Q: The target is bacterial holo-[acyl-carrier-protein] synthase: MISGHVIGLGCDLCDIARVRGVWERQGDRFLEYTFTPGERAYCLGMRDPVPFLAARFAAKEAVAKAFGTGIGAELGWKSIEVYHGERGEPLVRLDTQGLALLAARGAKGVLLTLSHTDAMAMAVAALVMDPRNQSLV

The starting minibinder is: PSLKDQMYELVKENKDEDSNEAGEYILNKFLDAGVSKKEVVAIAISVLRRAESQNEFDILFYIAIKASQ

Co-folded model of the target and the binder:
């Protein structure tokens, strides 16, 4: 677990039925546009992938809100990859552009937590700064 | 009105149409007006949080996916 000062915070709620609907309508194009290969492989291994896809959708939105950018030119859907650590905890991997944005904010990392019910998926993301990164010179 | 507001209003106006047909119509309106594909994608993504129905959400994803190709 990363610790330090929180310098950005975001959350998002995602309707699982909405993700199911767009996948049904747009097909694999939706998955390929929105999720990394690793995220697709993990979620599609589940009996019902949609709650897990919805959680990742919420995670990407939450991370983008924590950066203050939203999903867009600076931080795309696939700039933010949710994966799991050795204990099964959700972790965030950023692409080159996302890592540059993280560094520009002075953050050492992104904390993420996920939850869902039968109907809704939720994510909370925090940008964390190492207190020792403050300049004293 | 901003390009984001213009796209949102077009999506709302077409929310009862087939999402692929509405998405194609709206995409072409923006391209014909000289808006780049990259900017259209950015606009569609930014408007997603304003979608009030499944079909509006579907239209916006159609636009974003199609413009990104």

A: All structures and binding outcomes here are predictions, and none has been checked by experiment.

Q: With that binder as the template, what does changing serine 53 to threonine do?

A: Predicted binding stays about the same. Either side chain only grazes the target's Arg18 from this loop position, so the added methyl group seems to have little to rest against. The template keeps serine.

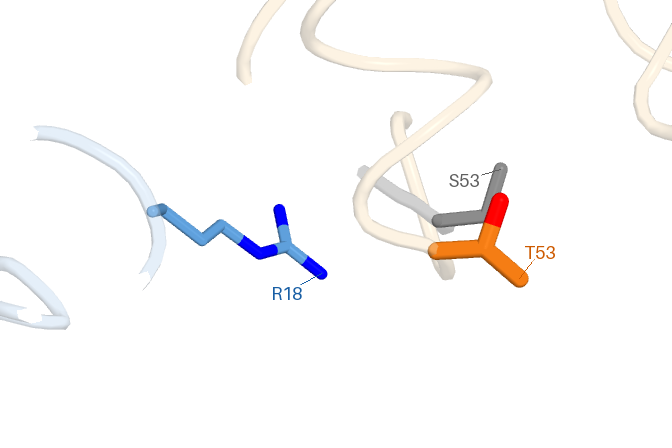
Serine 53 to threonine near target Arg18, with the old side chain gray, the new one orange and target residues blue. Each close-up shows one of several predicted models, with close polar atoms joined by dashes; the text counts only contacts that most of the models share.

Q: What about aspartate 18 to glutamate, asparagine 20 to phenylalanine, leucine 48 to valine and tyrosine 62 to asparagine together?

A: That design is predicted to bind worse and is dropped. In the template, Asp18 forms a salt bridge with target Arg25, Leu48 rests on target Trp77, and target Gln26 takes a hydrogen bond from Asn20 while lying against Tyr62. The variant cannot be placed reliably, so its contacts cannot show which change does the harm.

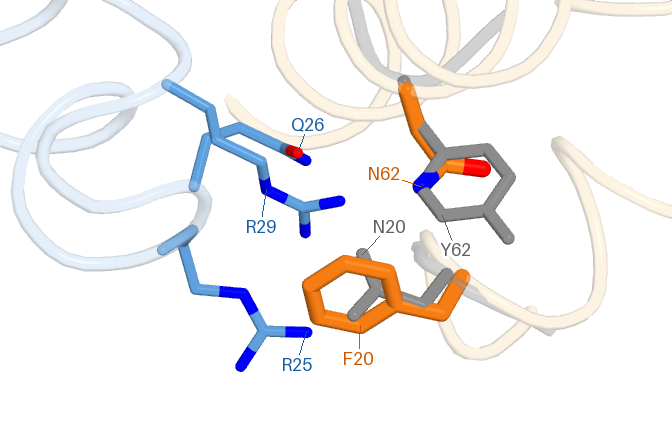
Asparagine 20 to phenylalanine and tyrosine 62 to asparagine, with target Arg25, Gln26 and Arg29.

Q: And glutamine 54 to glutamate?

A: It is predicted to bind far worse. Gln54, on the binder's fourth helix, hydrogen-bonds to the backbone of target Arg18 and fits against that residue and Gly21. The variant's position is uncertain, but glutamate has nearly the same shape, which suggests that losing the amide donor or adding a charge is the trouble. Glutamine stays.

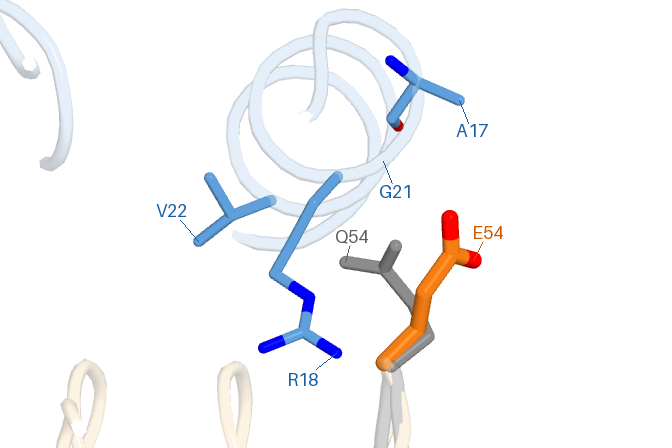
Glutamine 54 to glutamate, overlaid on the earlier design's pose, with target Ala17, Arg18, Gly21 and Val22.

Q: How does isoleucine 45 to asparagine fare?

A: This design is predicted to bind far better and becomes the template. Ile45, on the binder's third helix, lies against target Ile71. Asparagine keeps that contact, adds packing against target Trp77, and hydrogen-bonds to the target's Tyr33 and Trp77. Both aromatic side chains carry a polar group that an amide can pair with and a hydrocarbon cannot, which probably explains the gain.

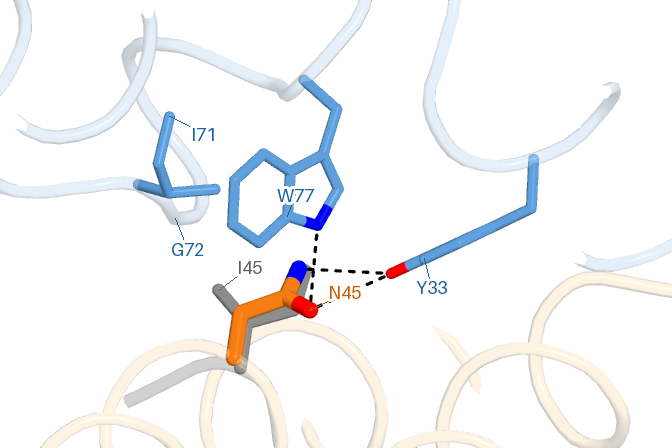
Isoleucine 45 to asparagine among target Tyr33, Ile71, Gly72 and Trp77.

Q: What happens with glutamate 52 to glycine?

A: The prediction hardly moves, and glutamate stays. The binder's loop residue Glu52 makes a backbone hydrogen bond to target Arg18, whereas glycine only brushes that arginine. This particular bond appears dispensable.

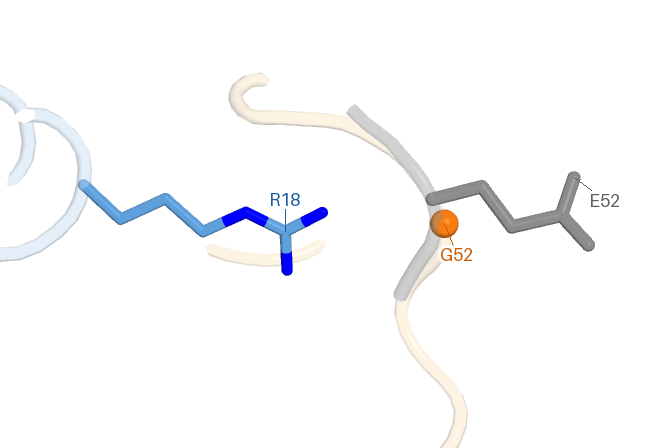
Glutamate 52 to glycine beside target Arg18.

Q: And alanine 42 to serine?

A: Modelled binding is essentially level, so the change is not kept. From the third helix, Ala42 lightly touches the target's loop at Ile71, Gly72 and Ala73. Serine makes similarly faint contact with the last two.

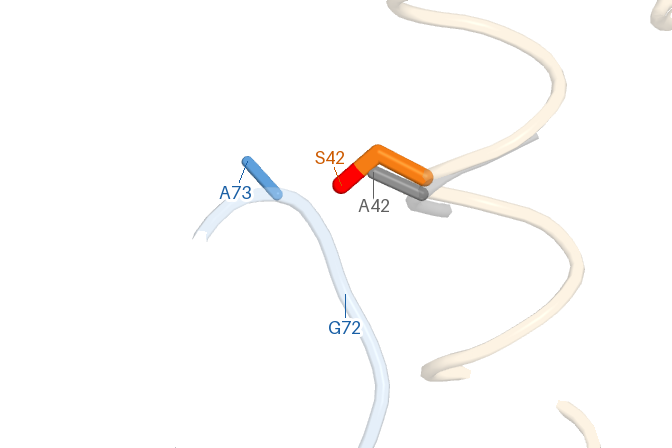
Alanine 42 to serine near target Gly72 and Ala73.

Q: Suppose alanine 42 to serine comes with serine 46 to lysine, leucine 48 to isoleucine and lysine 66 to serine?

A: The combination is predicted to bind better, and all four changes enter the template. Ser42 now sits against target Ala73 and hydrogen-bonds to its backbone. Where Ser46 only skims target Ile71, Lys46 bonds to the backbone of target Thr69 and lies along Gly72. Ser66 hydrogen-bonds to target Arg29, whereas Lys66 has no stable partner. Ile48 trades leucine's packing on target Trp77 for light contact with the target's Phe57, Glu61 and Trp77. A firmer hold on the loop's backbone may be the advantage, but no single change can take the credit.

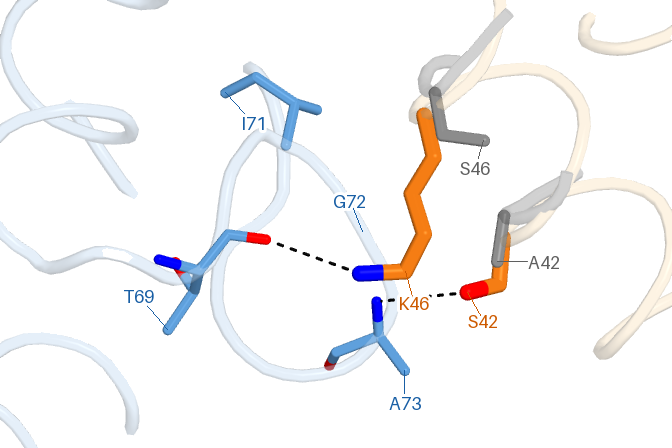
Alanine 42 to serine and serine 46 to lysine, with target Thr69, Ile71, Gly72 and Ala73.

Q: What does tyrosine 62 to glutamine do?

A: The variant is predicted to bind worse, so tyrosine stays. Its ring, on the fourth helix, packs against target Gln26. Glutamine hydrogen-bonds to Gln26 instead, but the binder's Asn20 loses its own bond to that residue. The design seems to swap one hydrogen bond for another while giving up the ring's packing.

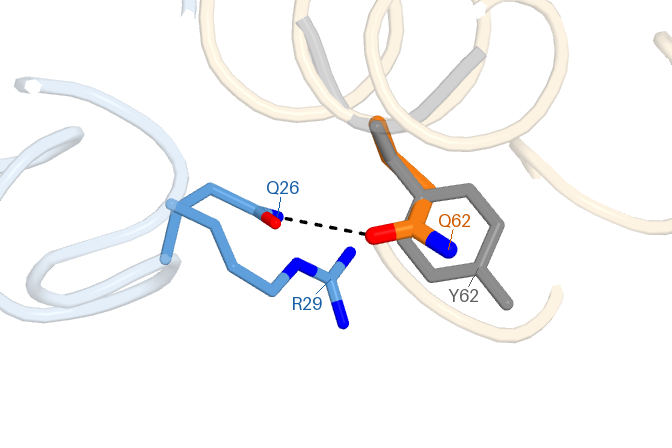
Tyrosine 62 to glutamine with target Gln26 and Arg29.

Q: The next step combines phenylalanine 57 to tyrosine, aspartate 58 to tyrosine, phenylalanine 61 to tyrosine and tyrosine 62 to threonine. What follows?

A: Predicted binding is far worse, and the template stands. These residues line the binder's fourth helix. Its Phe57 packs against the target's Arg18, Val22 and Phe57, and its Phe61 against the target's Val22, Phe30, Tyr33 and Phe57. Asp58 and Tyr62 meet target Arg25 and Gln26, respectively. New hydroxyls and bulk may suit this largely hydrophobic surface poorly, though no dependable pose emerges to confirm it.

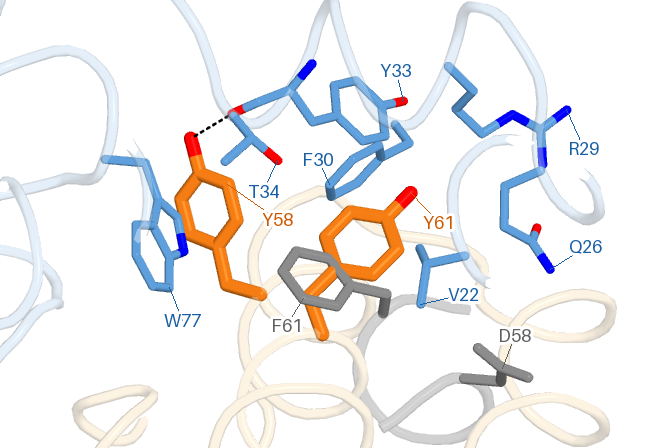
Phenylalanine 61 to tyrosine and aspartate 58 to tyrosine, with target residues including Val22, Phe30 and Tyr33.

Q: How about serine 19 to methionine, serine 42 to threonine, asparagine 45 to tyrosine and serine 53 to isoleucine?

A: This set is predicted to bind far worse and is discarded. Ser19 and Ser53 only graze target Arg25 and Arg18, respectively, but Ser42 bonds to target Ala73 and Asn45 to target Tyr33 and Trp77. Disturbing those bonds is a plausible cause, although the variant has no trustworthy placement and the changes cannot be separated.

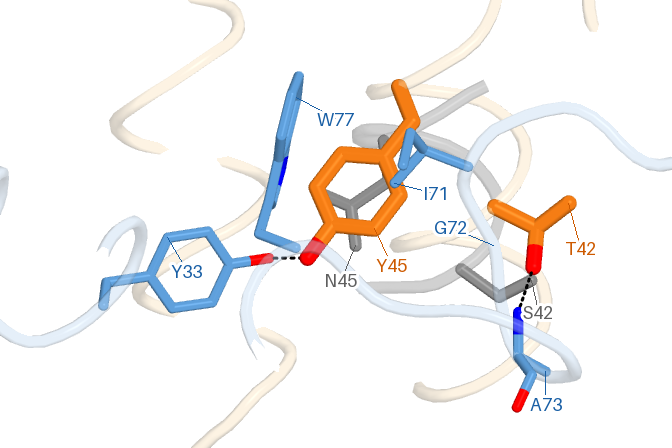
Asparagine 45 to tyrosine and serine 42 to threonine, with target residues including Tyr33, Ala73 and Trp77.

Q: What comes of arginine 49 to lysine?

A: There is little predicted difference, and arginine stays. On the third helix, Arg49 sits near the like-charged target Lys65. Lysine instead forms a salt bridge with target Asp12 and packs against target Glu61. That looks more favorable, so the contacts do not explain the flat result.

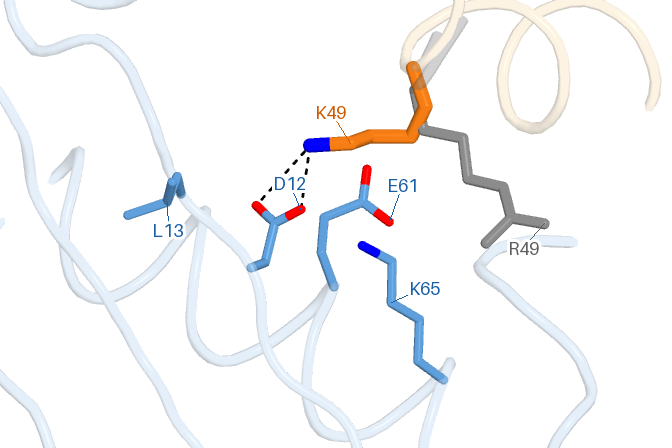
Arginine 49 to lysine with target Asp12, Leu13, Glu61 and Lys65.

Q: And isoleucine 48 to phenylalanine?

A: It is predicted to bind far worse. The ring packs against target Trp77, which isoleucine barely reaches, but Ser42 loses its bond to target Ala73 and Asp58 loses its packing on target Arg25. The larger side chain may shift the binder away from its other contacts. The template keeps isoleucine.

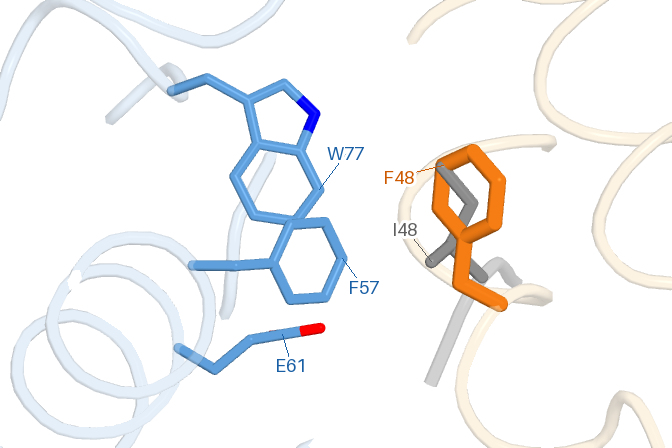
Isoleucine 48 to phenylalanine near target Phe57, Glu61 and Trp77.

Q: What about serine 42 to threonine, aspartate 58 to alanine, phenylalanine 61 to tyrosine and serine 68 to alanine?

A: Together they give far worse predicted binding, and none is kept. Thr42 loses serine's hold on target Ala73, and Ala58 gives up target Arg25 for a faint touch on Val22. Tyr61 retains the ring's packing and adds a hydrogen bond to target Thr34, while Ala68 rests on target Tyr33 as serine does. Elsewhere, the binder's Gln54 gains contact with target Ala17, but both it and Glu52 lose their hydrogen bonds with target Arg18. These scattered losses apparently outweigh the gains.

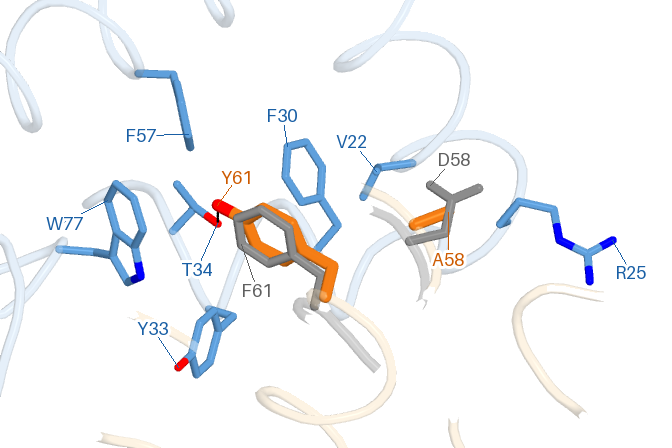
Phenylalanine 61 to tyrosine and aspartate 58 to alanine, with target residues including Val22, Arg25 and Thr34.

Q: And asparagine 20 to glutamate, serine 53 to aspartate, phenylalanine 61 to tyrosine and tyrosine 62 to glutamate?

A: The design is predicted to bind worse, leaving the template as it is. Glu20 loses asparagine's bond to target Gln26, and Glu62 bonds to that residue in place of tyrosine's packing. Asp53, like serine, hardly meets target Arg18. Tyr61 again keeps its packing and bonds to target Thr34. The binder's Ile48 gains packing on target Phe57, while its Ile65 leaves target Phe30. The exchange around Gln26 resembles the one with glutamine at 62 and may contribute.

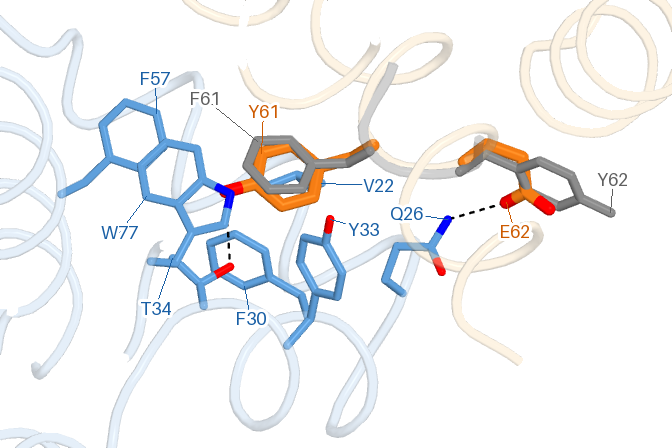
Phenylalanine 61 to tyrosine and tyrosine 62 to glutamate, with target residues including Gln26, Phe30 and Thr34.

Q: How does valine 41 to glutamate turn out?

A: It is predicted to bind better and joins the template. Val41, on the third helix, scarcely reaches target Tyr33. Glutamate both packs against that tyrosine and hydrogen-bonds to it, probably because the longer side chain brings an acceptor within range of the hydroxyl.

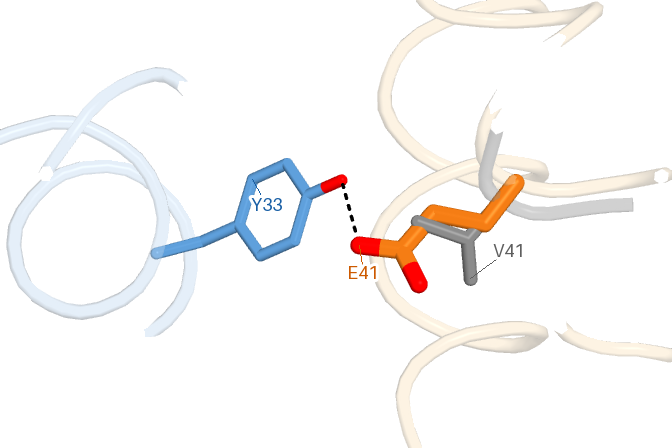
Valine 41 to glutamate beside target Tyr33.

Q: What does asparagine 45 to methionine do?

A: Modelled binding becomes far worse, so asparagine stays. Methionine packs against target Tyr33 and Trp77 but makes neither of asparagine's hydrogen bonds and lacks its packing on target Ile71. The binder's Ser42 also loses its hold on target Gly72 and Ala73. As with isoleucine, hydrophobic contact alone seems a poor substitute for the amide.

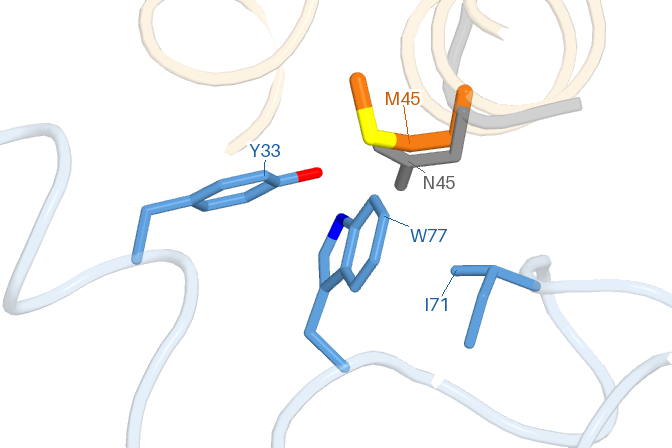
Asparagine 45 to methionine with target Tyr33, Ile71 and Trp77.

Q: And aspartate 58 to valine?

A: This variant is predicted to bind worse and is set aside. Valine keeps aspartate's packing on target Arg25 and adds target Val22, yet Ser42, on the neighboring binder helix, loses its contacts with target Gly72 and Ala73. The local contacts do not explain the decline, which may reflect a shift in how the binder sits.

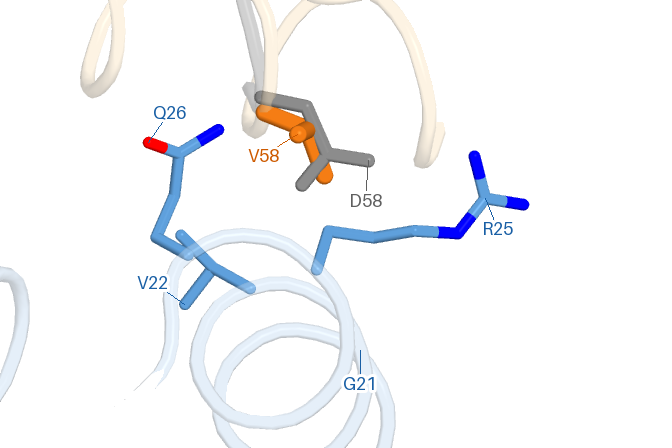
Aspartate 58 to valine with target Gly21, Val22, Arg25 and Gln26.

Q: Which design is best overall?

A: The template that includes Glu41 is best, and it is predicted to bind far better than the start: PSLKDQMYELVKENKDEDSNEAGEYILNKFLDAGVSKKEVESIANKVIRRAESQNEFDILFYIAISASQ

It carries valine 41 to glutamate, alanine 42 to serine, isoleucine 45 to asparagine, serine 46 to lysine, leucine 48 to isoleucine and lysine 66 to serine. In its confidently modelled interface, Lys46 forms a salt bridge with target Glu74, and the bond from Ser66 to target Arg29 no longer appears.

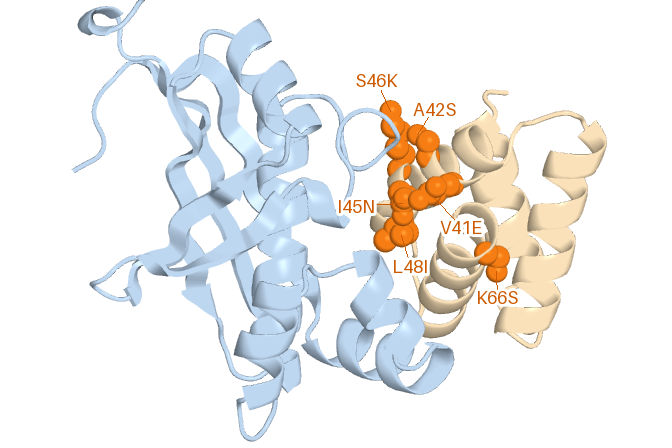
The whole final complex, with the target pale blue, the binder pale orange and side chains that differ from the start as orange spheres.

Q: So what does this target want from a binder?

A: The predictions favor a hydrophobic center with well-placed polar groups around it. On the binder's fourth helix, Phe57 and Phe61 cover the target's patch around Val22, Phe30, Tyr33 and Phe57, with binder Ala64, Ile65 and Ser68 also meeting Tyr33. Beside them, the favored residues are a neutral glutamine at 54 for the target's Arg18 backbone, aspartate at 58 for its Arg25, and tyrosine at 62 with asparagine at 20 for its Gln26. Binder Asp18 and Ser19 also engage Arg25.

On the third helix, the clearest preference is a small amide at 45 that bonds to target Tyr33 and Trp77. Glutamate at 41 adds another partner for Tyr33. Ser42 and Lys46 hold the target's loop, though their benefit appears only within a group of changes.

The predictions argue against isoleucine or methionine at 45, a bulky ring at 48, an acid at 54, valine at 58 and glutamine at 62. Tyrosine at 61 occurs only in combinations predicted to bind worse, so its own effect is unresolved. A new contact is best judged across the whole interface, since several local gains here come with lost hydrogen bonds elsewhere.